# Side-chain changes in a minibinder for a VOC family protein

The target is a VOC family protein from Synechococcaceae, possibly a single domain of it.

Target sequence: MTLGLVSIATPDLSRLQAFYQELLGTGPVAVIPEIYVEFQLSGLRLGLYRSHHPDFVAQPGAISICLQVKSLQAFLQNPSLQGLHLSPERHAEHGKEVDCCDPDGNRIVIHEPSPQFWSWLQHAGEC

Starting binder: SSKASAYGISPFAKGIQEREFDYLLKEAREKGESEEVIREIEEKREKAKRIYDEYYERYKREN

Predicted complex (target, then binder):
């Protein structure tokens, strides 16, 4: 069994923390000031950290993440997102989506899967 | 899932802080930084360790 935690190195932890708190609509489950911030999503832990170690320093813009939601419209009604620059909405057989950047320039896709894919995406965690 | 206290802090966080402070102390000593600079780094390390331990102990009490 392999369990996952995704961590994002950042040059500015407090700035990135503030962004993800507003994007996700929730506070972190743990904070070690200046070092590490952790969020709990449905089935994924998302970590943010600042490091000076050359093998772990931030590489802004190097990653993208996809946040899959039941309803894109409901997600985007979060008033904290009013200043966020969003791409035009894209529609396809797989679903609909928009994208934006976090303050480090990492790409974030907010994706509403079409109903036929939703159960497939949840197959591992459903009880 | 449940409230934040039910999750506990990931042990990955322990590794992150240890690696960071080990590196900062190594660099400070190699660069010949003052004792004041080294002491400041060590104080931050102990604070971070205490904070991690507090999350872990809280999780143990509540679960």
């Amino acid at each position: 069994m392999t369990l996952g935690l995704v961590s994002i190195a950042t040059p500015d932890l407090s700035r990135l923390q503030a962004f993800y708190q507003e994007l996700l609509g929730t506070g972190p489950v743990a904070v070690i000031p200046e070092i590490y911030v952790e969020f709990q999503l449905s089935g994924l832990r998302l970590g943010l950290y600042r490091s000076h170690h050359p093998d772990f320093v931030a590489q802004p813009g190097a990653i993208s993440i996809c946040l899959q939601v039941k309803s894109l419209q409901a997600f985007l009604q979060n008033p904290s997102l009013q200043g966020l620059h969003l791409s035009p909405e894209r529609h396809a057989e797989h679903g609909k989506e928009v994208d934006c950047c976090d303050p480090d320039g990492n790409r974030i896709v907010i994706h509403e899967p079409s109903p036929q894919f939703w159960s497939w995406l949840q197959h591992a965690g459903e009880c | 899932s449940s409230k934040a206290s039910a999750y506990g802090i990931s042990p990955f966080a322990k590794g992150i802080q240890e690696r960071e402070f080990d590196y900062l102390l190594k660099e400070a000593r190699e660069k010949g930084e003052s004792e004041e600079v080294i002491r400041e780094i060590e104080e931050k390390r102990e604070k971070a360790k205490r904070i991690y331990d507090e999350y872990y102990e809280r999780y143990k009490r509540e679960n």

All structures and changes in binding described here are predicted, not measured.

## The binder's helices at the target's loops and strands

The first design makes the binder changes Ser10→Asp/Glu20→Thr/Tyr23→Asn. Ser10 grazes target Leu5, Glu38 and Arg45, Glu20 hydrogen-bonds to target Ser51 and His52, and Tyr23 lies against target His52, His53 and Pro54. The modelled interaction gets much weaker, with no reliable placement of the binder. Shortening both residues that face the histidine loop may remove its support.

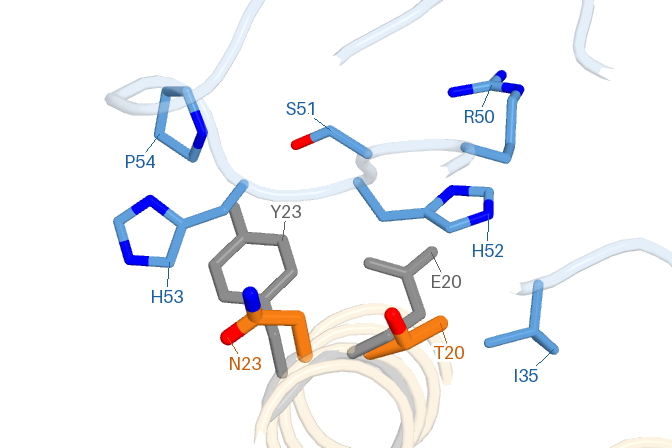
Glu20→Thr/Tyr23→Asn near target Ser51, His52, His53 and Pro54, with old side chains gray, new ones orange and target residues blue. Dashes in these pictures mark polar contacts in a single prediction; the text counts only contacts that most of the models share.

Again from the starting binder comes Gln17→Val/Ala48→Phe/Tyr55→Val. Gln17 and Ala48 brush target Ile32, and Gln17 also Ile35, while Tyr55 covers target Ala30 and hydrogen-bonds to the Val31 backbone. The calculation strongly disfavors this design and finds no dependable pose. Valine cannot make the tyrosine's hydrogen bond, which is one possible cause.

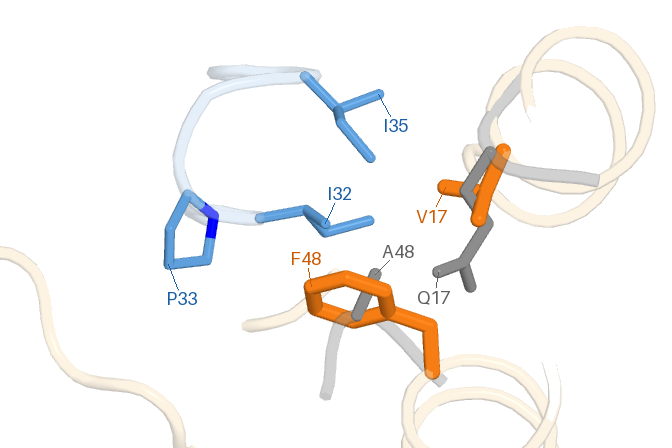
Ala48→Phe/Gln17→Val beside target Ile32, Pro33 and Ile35.

Tyr23→Asn/Ile51→Ala/Tyr52→Trp alters the binder's ring at the histidine loop and its second-helix contacts with target Ile32 (Ile51 and Tyr52) and Pro33 (Ile51). This is expected to be a far weaker binder, and its position is uncertain. Asparagine and alanine both give up nonpolar surface, which tryptophan may be unable to replace.

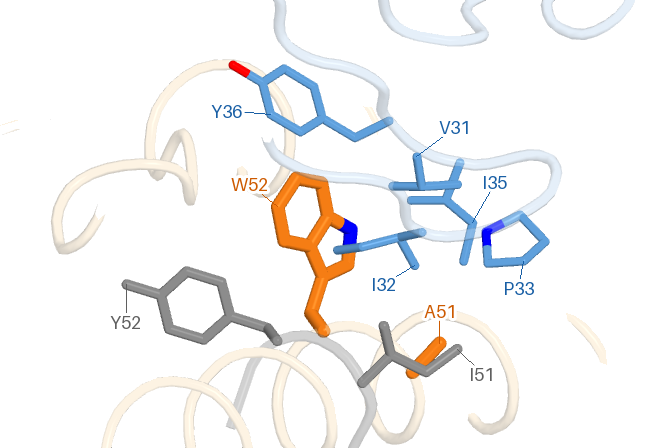
Tyr52→Trp/Ile51→Ala near target Val31, Ile32 and Pro33.

Glu20→Ile/Tyr55→Met replaces the binder side chains that hydrogen-bond to target Ser51 and His52 and to the Val31 backbone. The change is predicted to be highly deleterious, leaving no credible complex. Both replacements are nonpolar, so those target groups probably lose their partners.

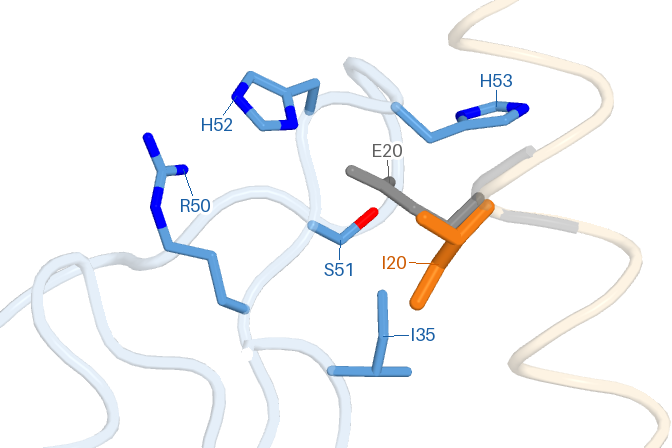
Glu20→Ile, laid onto the earlier pose, near target Ser51 and His52.

Glu20→Arg/Tyr55→Trp puts larger side chains at the same hydrogen-bonding positions. The modelled interface deteriorates sharply, and again no pose is trustworthy. Arginine donates hydrogen bonds where glutamate accepts them, and tryptophan lacks the hydroxyl, so size is probably no substitute for the original chemistry.

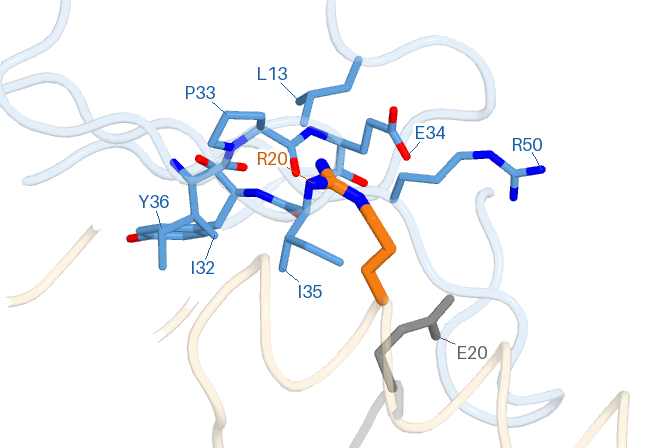
Glu20→Arg, laid onto the earlier pose, with target Ile35, Tyr36 and Arg50.

## The binder's N-terminal loop and nearby helix positions

In Ile9→Val/Lys44→Asp, the binder's Ile9 rests on target Ala30 and Ile32, and Lys44 just reaches target Glu34. The design is heavily disfavored by the calculation, which cannot place it with confidence. Valine may underfill a nonpolar contact, or aspartate may be repelled by Glu34; the effects cannot be separated.

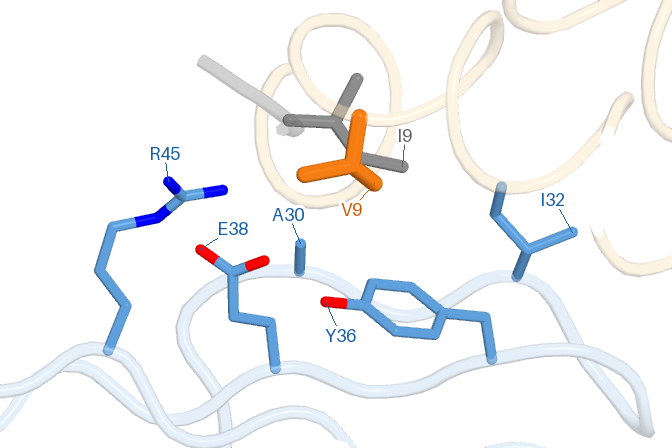
Ile9→Val among target Ala30, Ile32 and Tyr36.

Ser10→Tyr/Tyr23→Val changes the binder's serine near target Glu38 and its ring on His52, His53 and Pro54. The modelled interaction gets weaker. Tyr10 finds no lasting partner, and Val23 keeps the histidines but misses Pro54. Binder Lys44 gains a salt bridge to target Glu34, but binder Tyr7, Gly8 and Glu20 lose contacts with target Gln40, Arg45 and Ser51, respectively. Valine seems too short to span the loop, although the losses extend well beyond it.

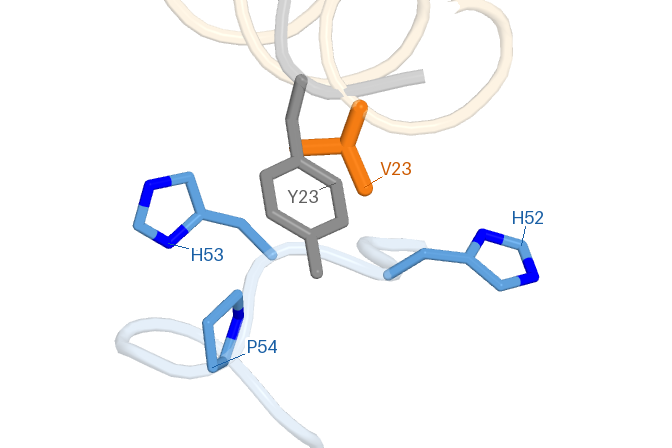
Tyr23→Val against target His52, His53 and Pro54.

Glu20→Leu/Phe21→Tyr changes the binder's hydrogen-bond partner for target Ser51 and His52, along with a ring lying on target Ile35. A much weaker binder is expected, with no convincing pose. Leucine's inability to hydrogen-bond is the likelier cause, since tyrosine preserves the ring.

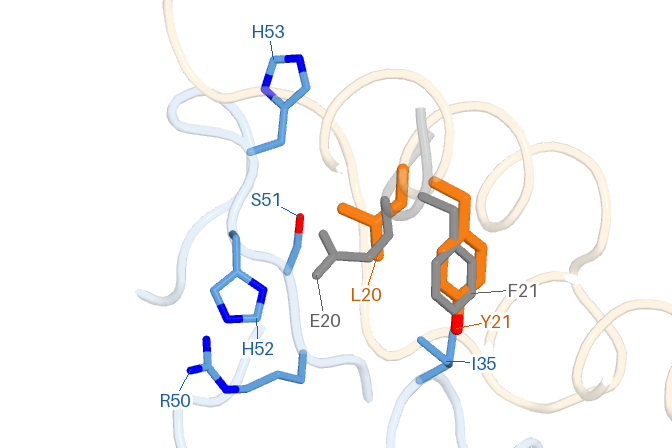
Glu20→Leu/Phe21→Tyr, laid onto the earlier pose, near target Ile35, Ser51 and His52.

Ala4→Ile/Gln17→Glu involves the binder's Ala4, which touches target Val29, and Gln17, at the edge of target Ile32 and Ile35. The change is predicted to be neutral, so the starting binder remains the best design so far. Ile4 holds no steady contact, and Glu17 sits as loosely as glutamine did. The Val29 contact appears dispensable.

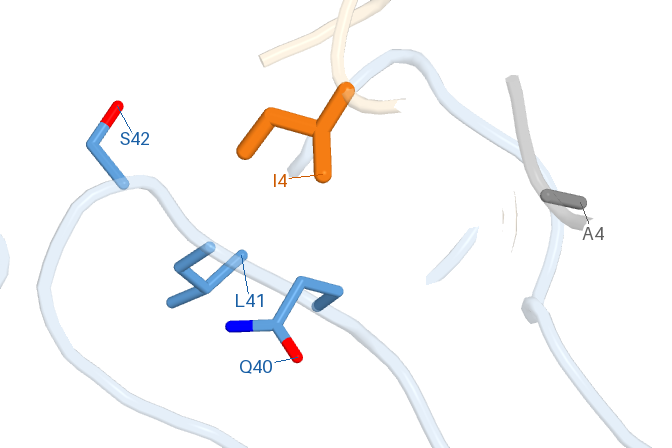
Ala4→Ile, with the old binder laid onto the new pose, near target Gln40, Leu41 and Ser42.

## Around target Ile32, Ile35 and Tyr36

Gln17→Tyr/Phe21→Tyr changes the binder's light contact with target Ile32 and Ile35 and its firmer one with Ile35. The modelled interface improves, and both changes are carried forward. Tyr21 stays on Ile35, and Tyr17 still only skims the isoleucines. Binder Glu20 now also meets Ile35 and binder Lys44 forms a salt bridge with target Glu34, while binder Tyr52 leaves Ile32. The gain may come from a small resettling around this patch. It also supports blaming Leu20 for the earlier result with Tyr21.

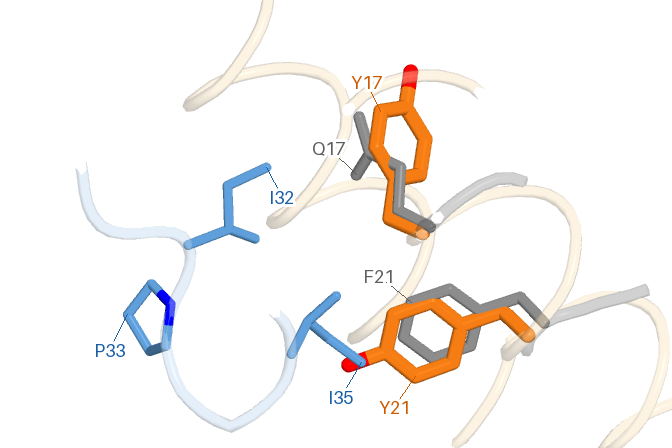
Phe21→Tyr/Gln17→Tyr beside target Ile32, Pro33 and Ile35.

On this new base comes Ala13→Val/Ile16→Leu/Lys44→Glu. Binder Ala13 and Ile16 both contact target Tyr36, Ile16 also meets Tyr49, and Lys44 pairs with Glu34. The calculation disfavors the design. Val13 and Leu16 keep those partners, but the salt bridge disappears and the binder shifts. It gains contacts, including a hydrogen bond from its Tyr21 to target Arg50, while its Ile9, Ser10 and Phe12 lose target Ala30, Glu38 and Ser7, respectively. Charge reversal or altered side-chain shape could be responsible.

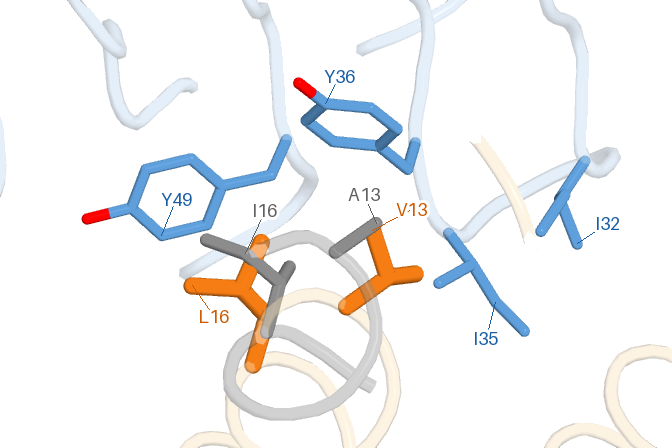
Ile16→Leu/Ala13→Val near target Tyr36 and Tyr49.

Tyr17→Glu/Glu20→Ala/Ala48→Tyr changes two binder residues on the fringe of target Ile32, plus the glutamate that contacts Ile35, Ser51 and His52. The modelled interaction gets far weaker, and the binder has no well-defined position. Glu17 was tolerated earlier, so the missing Glu20 hydrogen bonds or crowding by Tyr48 are more plausible causes.

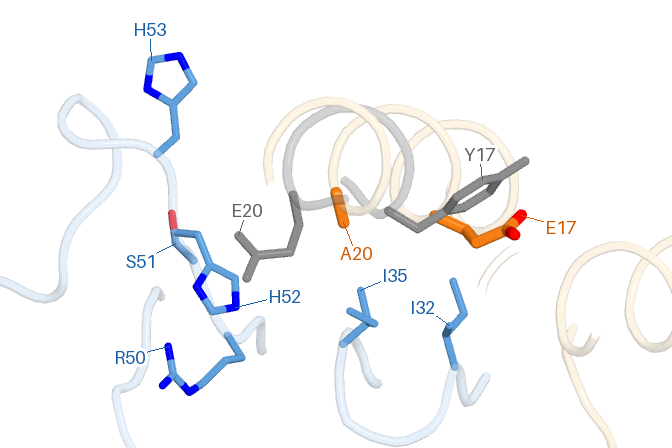
Glu20→Ala/Tyr17→Glu near target Ile32, Ile35, Ser51 and His52.

Next is Ile9→Tyr/Tyr23→Phe/Ala48→Phe. Binder Ile9 sits on target Ala30 and Ile32, Tyr23 on the histidine loop, and Ala48 just beside Ile32. The combination is predicted to be severely deleterious. Phe23 retains the loop contacts, but Tyr9 only grazes Ala30. Phe48 reaches target Ile32, Glu34 and Ile35, while binder Glu20 and Tyr21 lose Ile35. The added bulk may displace those neighbors, and tyrosine appears to fit position 9 poorly.

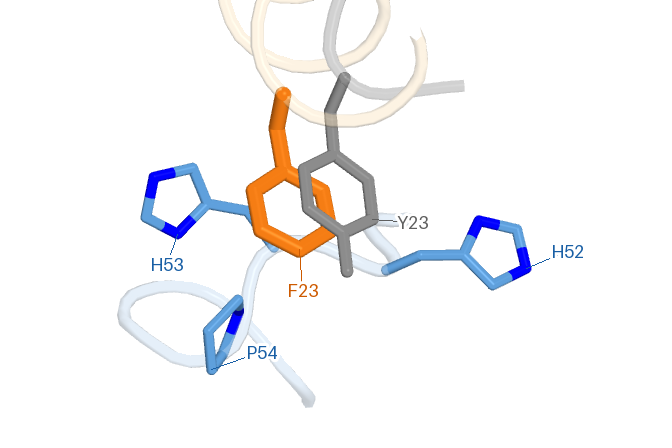
Tyr23→Phe against target His52, His53 and Pro54.

## Target Phe56 and the rim of the interface

In Arg19→Tyr/Tyr55→Thr, binder Arg19 lies along target His53 and Phe56, and Tyr55 contacts Ala30 and the Val31 backbone. This is expected to be a weaker binder than the best design so far. Tyr19 keeps only Phe56, and Thr55 no longer holds the target. Binder Phe12 and Tyr17 gain target Tyr49 and Ile35, while Ile16 loses target Tyr36. Threonine has a hydroxyl but probably lacks the reach to use it.

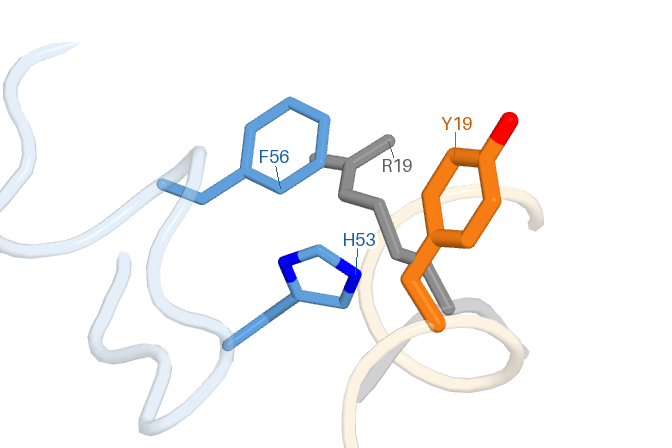
Arg19→Tyr near target His53 and Phe56.

Ala6→Trp/Arg19→Lys/Asp53→Asn changes the same binder arginine on target His53 and Phe56, and two binder residues without steady contacts. The calculation favors this design, which becomes the best design so far. Lys19 keeps both partners, Trp6 brushes target Val29, and Asn53 makes no lasting contact. Binder Ile9 gains target Tyr36, Phe12 gains Tyr49, and Ile16 trades Tyr36 for Phe56. Closer seating on the target's aromatic residues may explain the gain, but no single change can be credited.

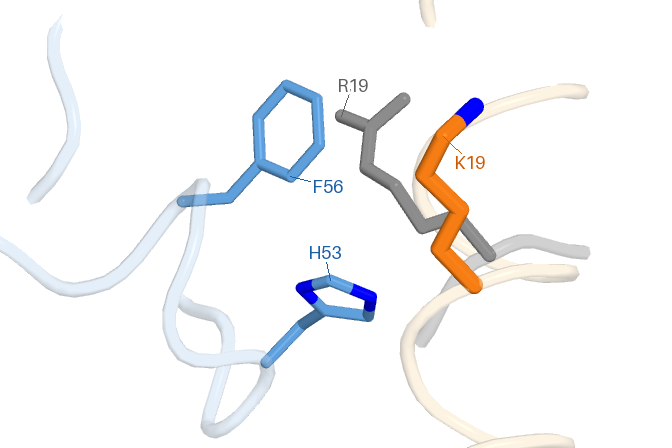
Arg19→Lys beside target His53 and Phe56.

With those changes kept, Lys47→Arg/Ala48→Ser alters a binder lysine with no stable partner and the alanine bordering target Ile32. The modelled interaction is essentially unchanged, and neither change is retained. Arg47 reaches target Pro33, and Ser48 lightly touches Ile32 and Ile35. These rim contacts apparently add little, though a small residue at 48 is tolerated.

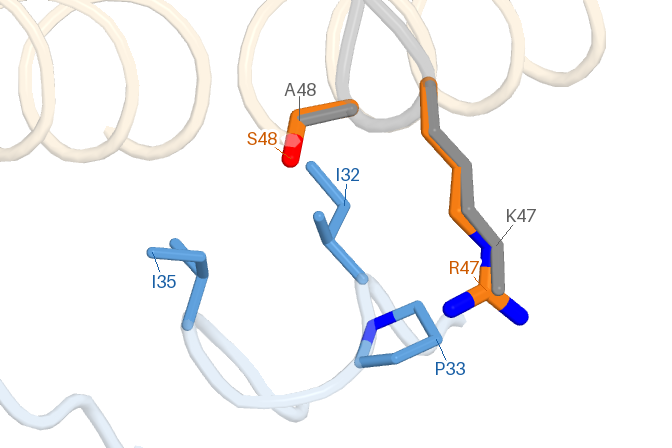
Ala48→Ser/Lys47→Arg near target Ile32, Pro33 and Ile35.

Gly15→Leu/Glu27→Lys/Tyr59→Trp changes three binder residues that have no consistent contact with the target. The result is expected to be a stronger binder, and the changes are kept. Leu15 settles against target Phe56 and binder Ile16 gains target Ile35, while Lys27 and Trp59 remain out of steady contact. Leucine plausibly helps by covering the aromatic ring and by suiting a helix better than glycine, although it is not tested alone.

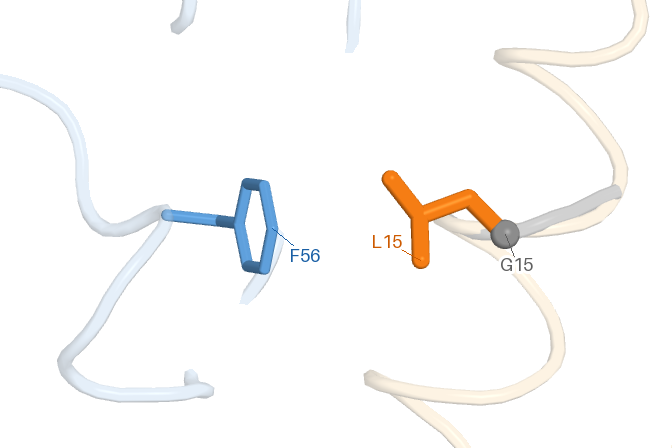
Gly15→Leu next to target Phe56.

## The complete interface

This last design is the best overall, with a confidently modelled interface and much stronger predicted binding than the start. It carries Ala6→Trp/Gly15→Leu/Gln17→Tyr/Arg19→Lys/Phe21→Tyr/Glu27→Lys/Asp53→Asn/Tyr59→Trp.

Final binder: SSKASWYGISPFAKLIYEKEYDYLLKKAREKGESEEVIREIEEKREKAKRIYNEYYERWKREN

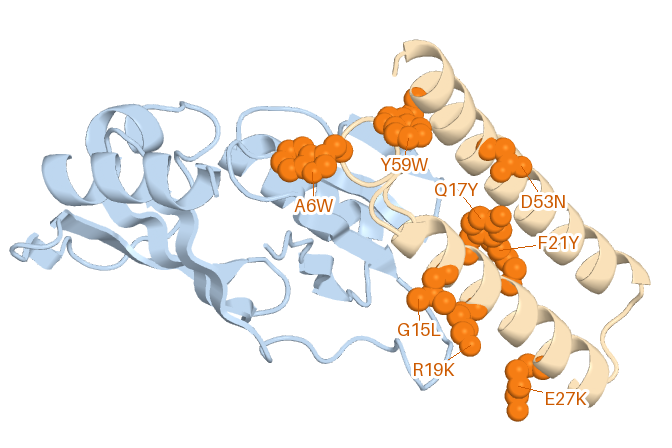
The whole final complex, with the target pale blue, the binder pale orange and side chains that differ from the start as orange spheres.

The predictions favor keeping binder Glu20 to hydrogen-bond with target Ser51 and His52, and Tyr55 to reach the Val31 backbone. Every design replacing either is disfavored, though always alongside other changes. At the target's histidine loop, they favor a ring at binder position 23 and a long, flexible side chain such as lysine at 19.

The rest of the favored interface is largely nonpolar. Binder Ile9 and Ile51 cover target Ile32, Phe12 and Ala13 meet target Tyr36, Leu15 and Ile16 lie against target Phe56, and Ile16, Tyr17 and Tyr21 surround target Ile35. Binder Lys44 supplies a positive charge for target Glu34.

Again judging from combined changes, the predictions argue against an acidic residue at binder position 44, an aromatic ring at 48, short side chains at 23 or 51, and replacing Ile9 with either valine or tyrosine.